Reshaping a two-helix minibinder against a Pseudomonas deaminase

The starting design was an 87-residue minibinder with two helices, and the prediction could not settle on where it sat against its target, the reactive intermediate/imine deaminase from Pseudomonas. All structures and binding effects described here came from modelling, and none should be taken as a laboratory result.

Target sequence: MAGNQTGAIQLISTANAAAPGGHYAQAVVHQGVLYVSGQLPIRADGVHSADQSFEVQAAIALDNLVAILGAAGRSTRDLLKVTVYVAGIEHWPAFDQIYARYLGEHRPARAVVPVPALHHGYLIEIEAMALATG

Starting design: SKKEELEEELEDIKEIKSAFFEIALDIFRKIDDIRDKMLKLVKSGEDKAEVRKAKKKLVKSVSDASYVIFKGFDDMIDELKRLIEEQ

Modelled complex:
């Protein structure tokens, strides 16, 4: 039958972002909201970057987010909430500049949360929610 | 008009800032690549530790300098927006 009902949970998947490393989807869509799983700075080809500079890691994590948004037909202009986990509060100023470059004039709700450690020794992880159709 | 001229300058400074951002990010990528290549060439753990330390110091210097420069762009952009609103 054409068109599923709006109550279904749609999974989002793209090869242009890092594949899930566990039992989760890259993102899900339900009732007009896209929920993006935490993005570590793992390249789309599966290469880890935990030994790279914070600025490079932040760019990779944001690129994964952008690719997942794109797979859902969305862009950063559709972001509603972004939660950023950083391993070291000293990274906040560099993150803020890089983040602003990706978001341009759009200012979604945001939290930047310092944490003691992230998986694989990463310096940053980003999760988000966005508008979606369907 | 003065407003139109200010709006043109605002777009020009935004374009310059964007170009600088791309250069800065590429510099970080190149420093990381150089570190990786050096780690493959040096043999002792002590030499590897010195390579990592030197890379960390250089990255911090570039990061600190980039932050100051971006703040300068942002301050000028904010002032231009204020002047445009006054027109």
């Amino acid at each position: 039958m054409a068109g599923n009902q709006t109550g279904a949970i749609q999974l989002i998947s793209t090869a242009n972002a890092a594949a899930p490393g566990g039992h989760y989807a890259q993102a899900v869509v339900h009732q007009g909201v896209l929920y993006v799983s935490g993005q570590l700075p793992i390249r789309a080809d599966g290469v880890h970057s935990a030994d790279q500079s914070f600025e490079v890691q932040a760019a990779i994590a944001l690129d994964n987010l952008v690719a997942i948004l794109g797979a859902a037909g969305r862009s950063t202009r559709d972001l509603l909430k972004v939660t950023v986990y950083v391993a070291g509060i000293e990274h906040w100023p560099a993150f803020d500049q890089i983040y602003a470059r990706y978001l341009g004039e759009h200012r979604p709700a945001r939290a930047v949360v310092p944490v003691p450690a992230l998986h694989h020794g990463y310096l940053i992880e980003i999760e988000a929610m966005a508008l979606a159709t369907g | 008009s003065k407003k139109e001229e200010l709006e043109e300058e605002l777009e020009d400074i935004k374009e310059i800032k964007s170009a600088f951002f791309e250069i800065a990010l590429d510099i970080f990528r190149k420093i990381d690549d150089i570190r990786d290549k050096m780690l493959k060439l040096v043999k002792s753990g002590e030499d590897k530790a010195e390579v990592r330390k030197a890379k960390k110091k250089l990255v911090k210097s570039v990061s600190d300098a980039s932050y100051v420069i971006f703040k300068g762009f942002d301050d000028m952009i904010d002032e231009l927006k204020r002047l445009i609103e006054e027109q």

Each mutant was built from, and compared with, the best design up to that point, called the incumbent. Residues belong to the binder unless labelled as the target's.

The first mutant combined Glu22 to Asp in helix 1 with Lys55 to Arg in helix 2, and computed binding went up. The binder now took a definite position, with Asp22 forming a salt bridge to target Arg101 and Arg55 grazing target Asp51, Gln52 and Ser53. Both substitutions preserved charge, so side-chain length or shape may have mattered, though their effects could not be separated. This mutant became the incumbent.

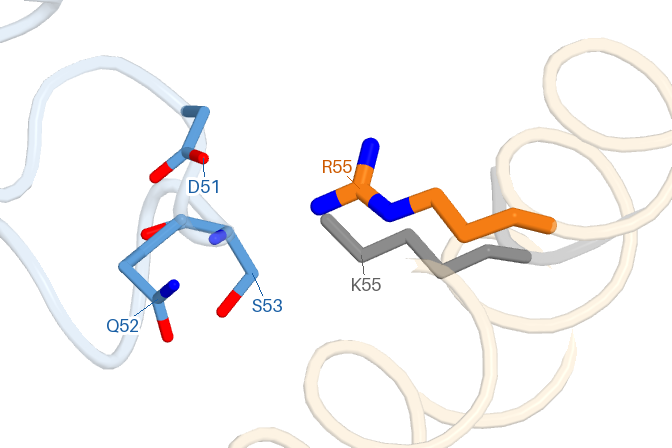
Lys55 to Arg beside target Asp51, Gln52 and Ser53, with the old side chain in gray, the new one in orange and target residues in blue. Each close-up shows one of several predicted models, with close polar atoms joined by dashes; some don't hold up in repeat predictions, and the text doesn't count them.

Phe21 to Ile, Asp32 to Ala, Asp36 to Gln and Asp74 to Trp together brought a large predicted loss. In the incumbent, Phe21 lay against target Ile98 and Arg101, Asp32 hydrogen-bonded to the backbone of target Ser53, and Asp74 to target Gln97. The mutant could not be placed reliably and was discarded. Any relief from removing Asp36's negative charge near target Asp51 was apparently outweighed.

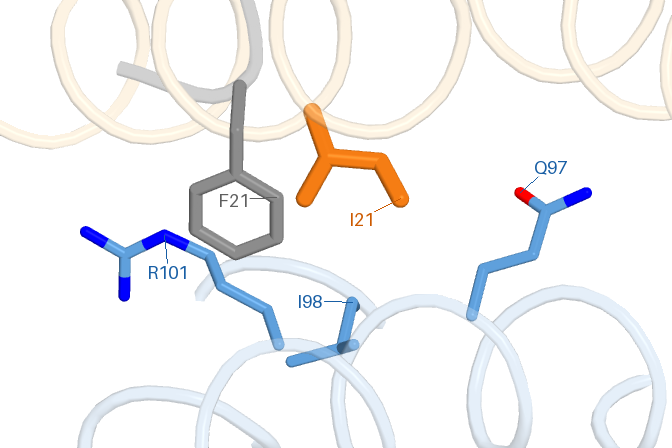
Phe21 to Ile, with target Gln97, Ile98 and Arg101.

A mutant carrying Ser18 to Asn, Arg29 to Tyr, Arg35 to Lys and Phe70 to Leu was far superior by the score and took over as incumbent. Asn18 rested against target Arg101, where serine had made a hydrogen bond. The others kept their partners: Tyr29 met target Val56, Leu70 met target Gln97, and Lys35 held target Asp51 by a salt bridge and a backbone hydrogen bond. Elsewhere, Asp32 added a hydrogen bond to target Ser53 and Val59 took over from Phe28 in packing there, while Leu25 left target Val56. The interface seemed to have reseated, but no single substitution could be credited.

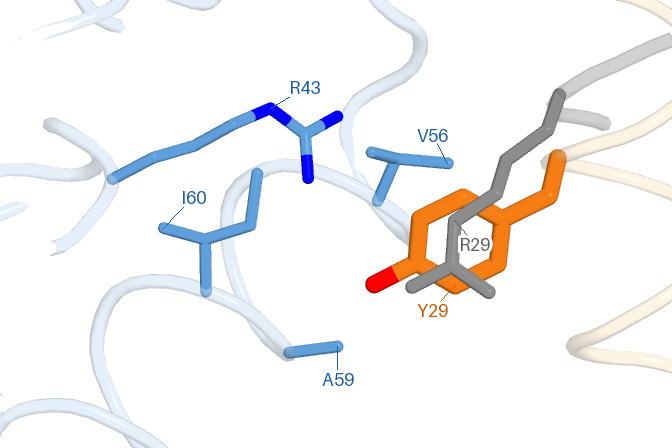
Arg29 to Tyr, with target Arg43, Val56, Ala59 and Ile60.

With Asp32 to Glu and Lys35 to Ala, computed binding went down sharply, and the pair was rejected. Asp32 and Lys35 had gripped the target loop from Asp51 to Ser53, and the mutant had no dependable placement. Alanine cannot form a salt bridge, and the longer glutamate may have overshot aspartate's hydrogen-bonding position.

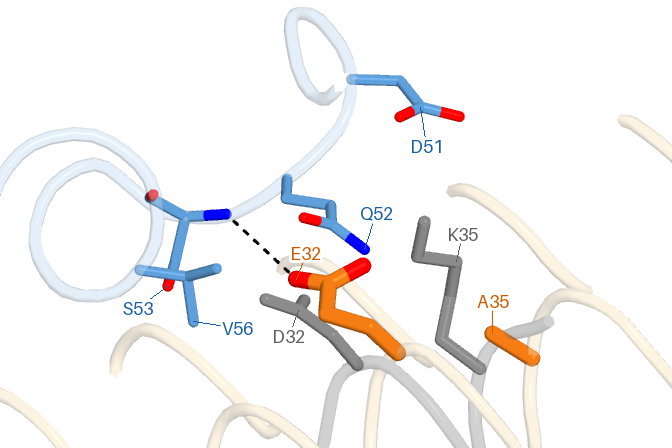
Asp32 to Glu and Lys35 to Ala, with target Asp51, Gln52, Ser53 and Val56.

Val59 to Thr, on its own, was predicted to improve binding and was carried forward. Valine had packed against target Ser53, whereas threonine only brushed that residue and target Glu55. Lys35 also gained a hydrogen bond to target Gln52. Threonine is about valine's size but trades a methyl for a hydroxyl, which plausibly suited these polar surroundings.

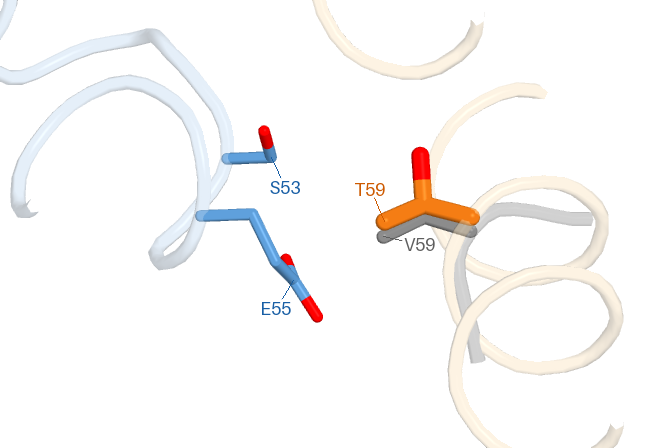
Val59 to Thr, with target Ser53 and Glu55.

Tyr29 to Met gave a predicted loss, so tyrosine stayed. Methionine still lay against target Val56, but Asp32 no longer packed on target Ser53, and Lys35 lost its hydrogen bond to target Gln52. The cost may therefore have come from a small shift along the target loop.

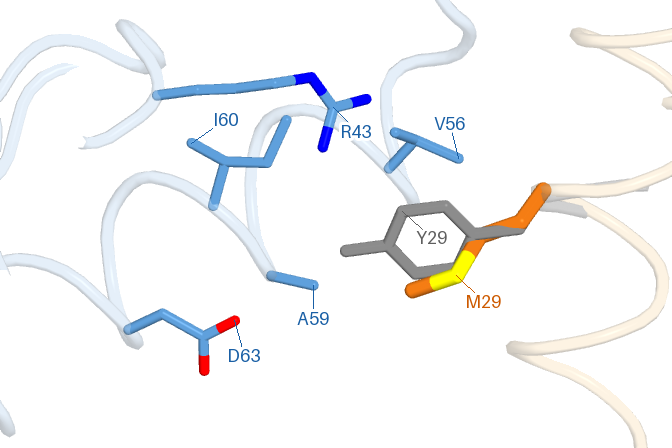
Tyr29 to Met, with target Val56 and its neighbours Arg43, Ala59, Ile60 and Asp63.

Asp22 to Glu, Lys35 to Ala, Arg55 to Tyr and Leu70 to Glu were together expected to hurt badly. The model could no longer position the binder, and the mutant was dropped. Lys35 and Arg55 had both engaged target Asp51, so removing their positive charges was a plausible cause. However, Asp22's salt bridge to target Arg101 and Leu70's packing on target Gln97 were put at risk too.

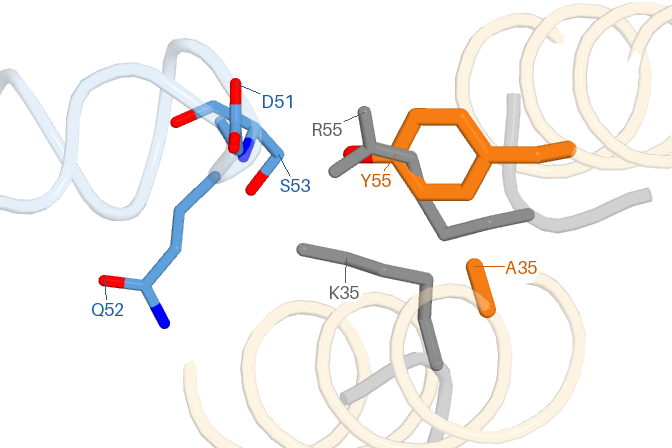
Arg55 to Tyr and Lys35 to Ala, with target Asp51, Gln52 and Ser53.

Tyr29 to Lys with Arg55 to His left computed binding essentially unchanged, and the incumbent stood. Lys29 only skimmed target Val56, and His55 lacked arginine's hydrogen bond to the backbone of target Asp51. Lys35's bond to target Gln52 and Arg52's salt bridge to target Asp51 also disappeared. In possible compensation, Lys17 hydrogen-bonded to target Gln97 and Leu25 packed against target Glu55. In this combination, neither a ring at 29 nor arginine at 55 was indispensable.

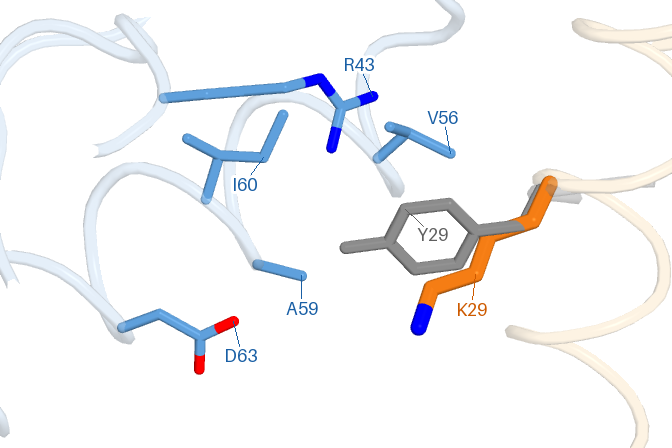
Tyr29 to Lys, with target Arg43, Val56, Ala59, Ile60 and Asp63.

A large predicted loss followed Asp22 to Glu, Tyr29 to Phe, Leu39 to Phe and Tyr67 to Pro, and none was kept. Glu22 preserved the salt bridge to target Arg101, and Phe29 reached beyond target Val56 to target Ala59 and Ile60. But Phe39 lost leucine's light touch on target Asp51, and Pro67 met target Gln97 where tyrosine had met target Pro93. Lys14 also parted from target Glu105, and Asn18 from target Arg101. Proline interrupts helical hydrogen bonding, making it a natural but unproven suspect.

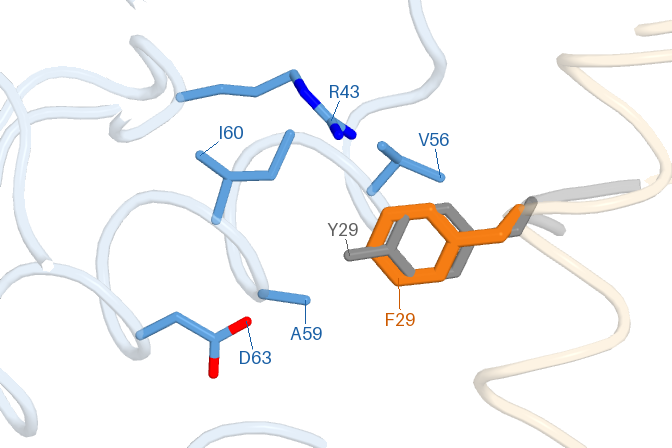
Tyr29 to Phe, with target Arg43, Val56, Ala59, Ile60 and Asp63.

Lys71 to Gln made no appreciable difference by the score and was not adopted. Neither side chain held a lasting contact with the target, which suggested that the charge here contributed little.

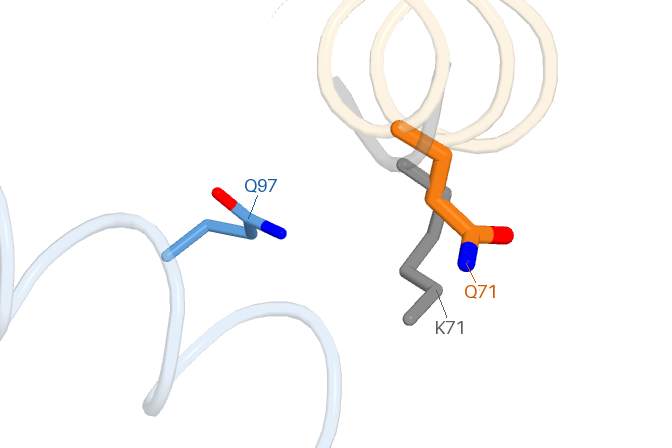
Lys71 to Gln, with target Gln97.

Leu39 to Ala with Lys71 to Thr was predicted to impair binding severely and was set aside. Ala39 no longer reached target Asp51, while Thr71 just grazed target Gln97. Lys35 and Asp36 lost their hydrogen bonds to target Gln52, and Arg52 its salt bridge to target Asp51. Leucine may have supported that polar network despite its marginal contact, although threonine, a poor helix former, could also have contributed.

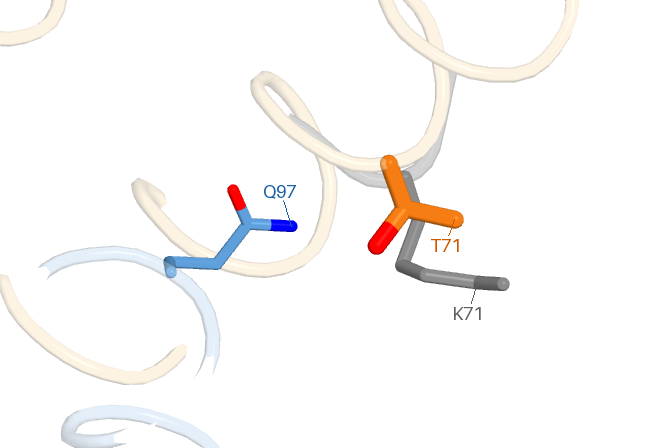
Lys71 to Thr, with target Gln97.

Phe21 to Met with Lys35 to Arg proved inferior by the score, leaving the incumbent in place. Met21 kept target Arg101 but exchanged target Ile98 for target Gln97. Arg35 still held target Asp51 but lacked lysine's bond to target Gln52, and Arg52 lost its salt bridge to target Asp51. Leu25 moved from target Ala59 to target Ile98, and Lys17 bonded to target Gln97. Preserving hydrophobicity and charge was apparently not enough to preserve the fit.

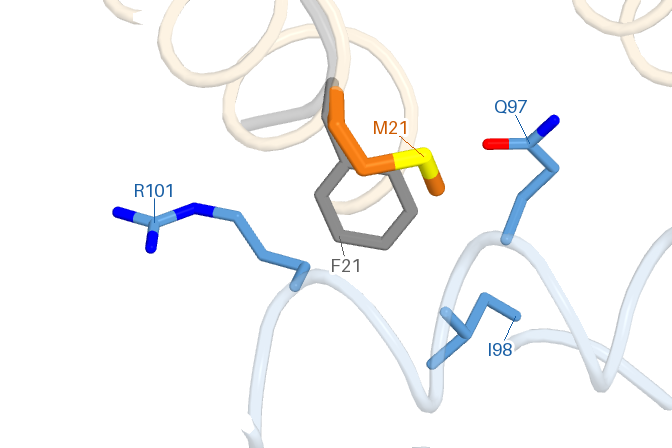
Phe21 to Met, with target Gln97, Ile98 and Arg101.

Computed binding went down with Phe21 to Trp and Lys71 to Ile, so neither was retained. Tryptophan kept phenylalanine's partners, target Ile98 and Arg101, and added target Gln97, while Ile71 stayed clear of the target as lysine had. The contacts did not explain the loss, and the broader ring brought no net benefit in this pairing.

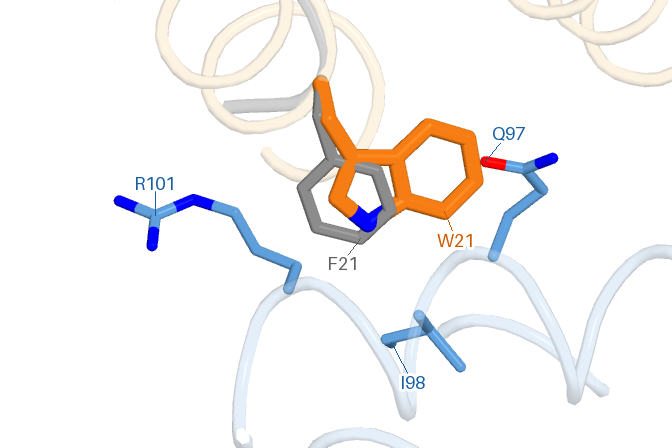
Phe21 to Trp, with target Gln97, Ile98 and Arg101.

Asp32 to His with Tyr67 to Val produced a steep predicted loss and was rejected. No trustworthy binding arrangement remained. Histidine, bulkier and lacking a carboxylate, probably could not reproduce Asp32's hydrogen bonds to target Ser53. The small valine may equally have failed to replace Tyr67 against target Pro93.

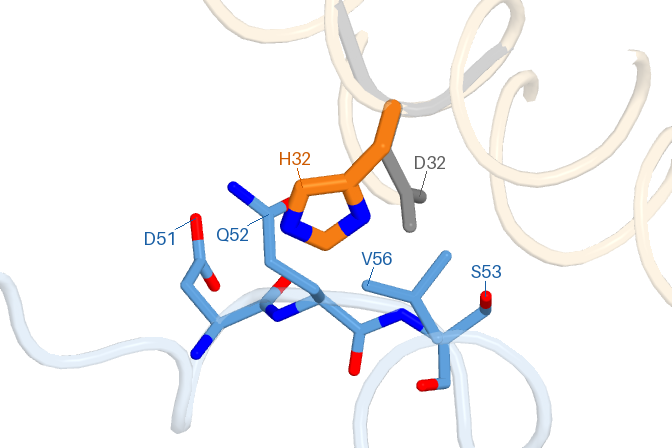
Asp32 to His, with the mutant laid onto the earlier design's pose beside target Asp51, Gln52, Ser53 and Val56.

Val62 to Leu and Ala65 to Glu yielded a predicted gain, making this mutant the incumbent. Neither helix 2 position touched the target steadily, before or after. New packing nevertheless appeared between Leu25 and target Glu55, Arg52 and target Asp51, and Arg55 and target Ser53. The effect was presumably indirect, perhaps because leucine favors a helix more than valine does, but the pair was never separated.

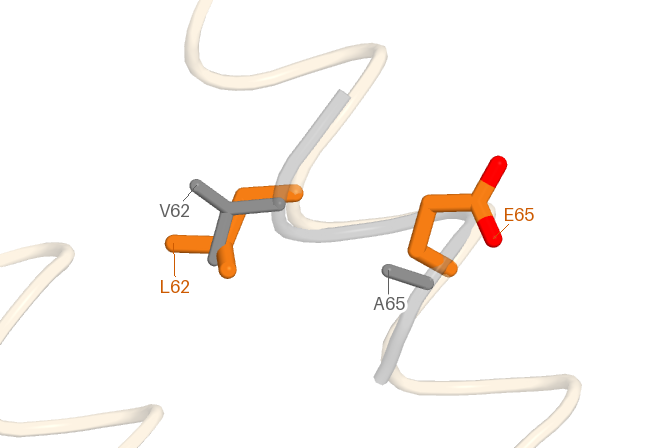
Val62 to Leu and Ala65 to Glu, with no target residue near enough to be drawn.

Asp22 to Glu and Thr59 to Val, both returns to starting residues, were expected to hurt greatly and were not kept. Asp22 had paired with target Arg101 and Thr59 had come to rest on target Ser53, but the mutant's position was uncertain. Valine had already scored below threonine here, yet had allowed a defined complex, so the longer acid at 22 probably shared responsibility.

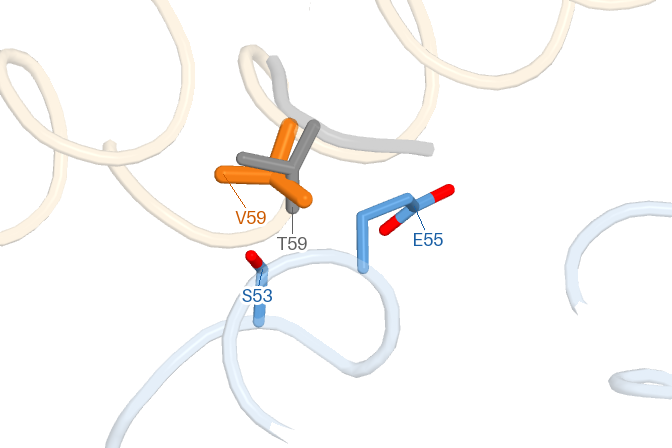
Thr59 to Val, with target Ser53 and Glu55.

Asp22 to Gln with Phe28 to Lys was far inferior by the score, and the incumbent remained. Again the model found no convincing placement. Neutral glutamine could not make a salt bridge to target Arg101, and lysine removed the ring that had lain against target Glu55. Either change might have been responsible.

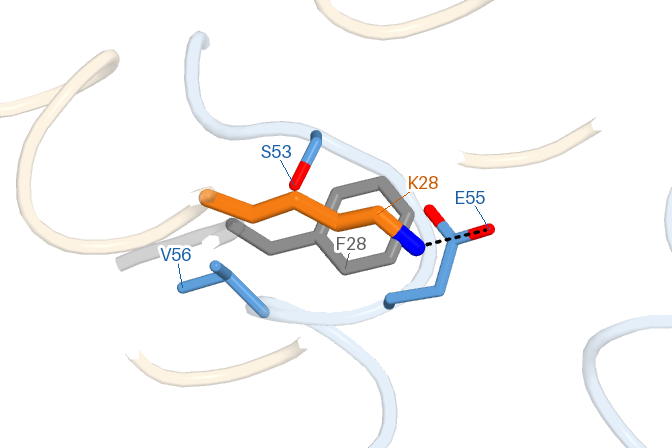
Phe28 to Lys, with target Ser53, Glu55 and Val56.

The best design overall was the one that acquired Leu62 and Glu65, on top of Asn18, Asp22, Tyr29, Lys35, Arg55, Thr59 and Leu70. Its predicted binding was far better than the start's, and its interface was modelled with confidence.

Final design: SKKEELEEELEDIKEIKNAFFDIALDIFYKIDDIKDKMLKLVKSGEDKAEVRKARKKLTKSLSDESYVILKGFDDMIDELKRLIEEQ

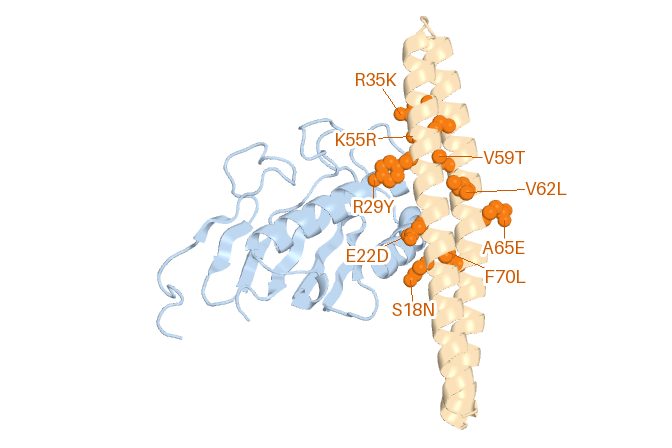
The whole final complex, with the target in pale blue, the binder in pale orange and side chains that differ from the start as orange spheres.

For this target, the predictions favored a binder that held two regions at once. At the target loop from Asp51 to Ser53, they favored a short acid at 32, lysine at 35 and a small polar threonine at 59, supported by Asp36, Arg52, Arg55 and possibly Leu39. Beside it, Leu25, Phe28 and Tyr29 covered the target helix bearing Glu55, Val56 and Ala59. At the target helix running from Pro93 to Arg101, they favored phenylalanine at 21 against target Ile98 and Arg101, and aspartate at 22 to pair with that arginine. Tyr67 and Leu70 added packing, Lys17 and Asp74 hydrogen-bonded to target Gln97, and Lys14 reached target Glu105.

The predictions argued against lengthening or neutralizing the acids at 22 and 32, removing the charge at 35, replacing Phe21 or Leu39, and putting proline in helix 2, though all these warnings came from combined substitutions. The cleanest preferences, from single substitutions, were threonine over valine at 59 and tyrosine over methionine at 29.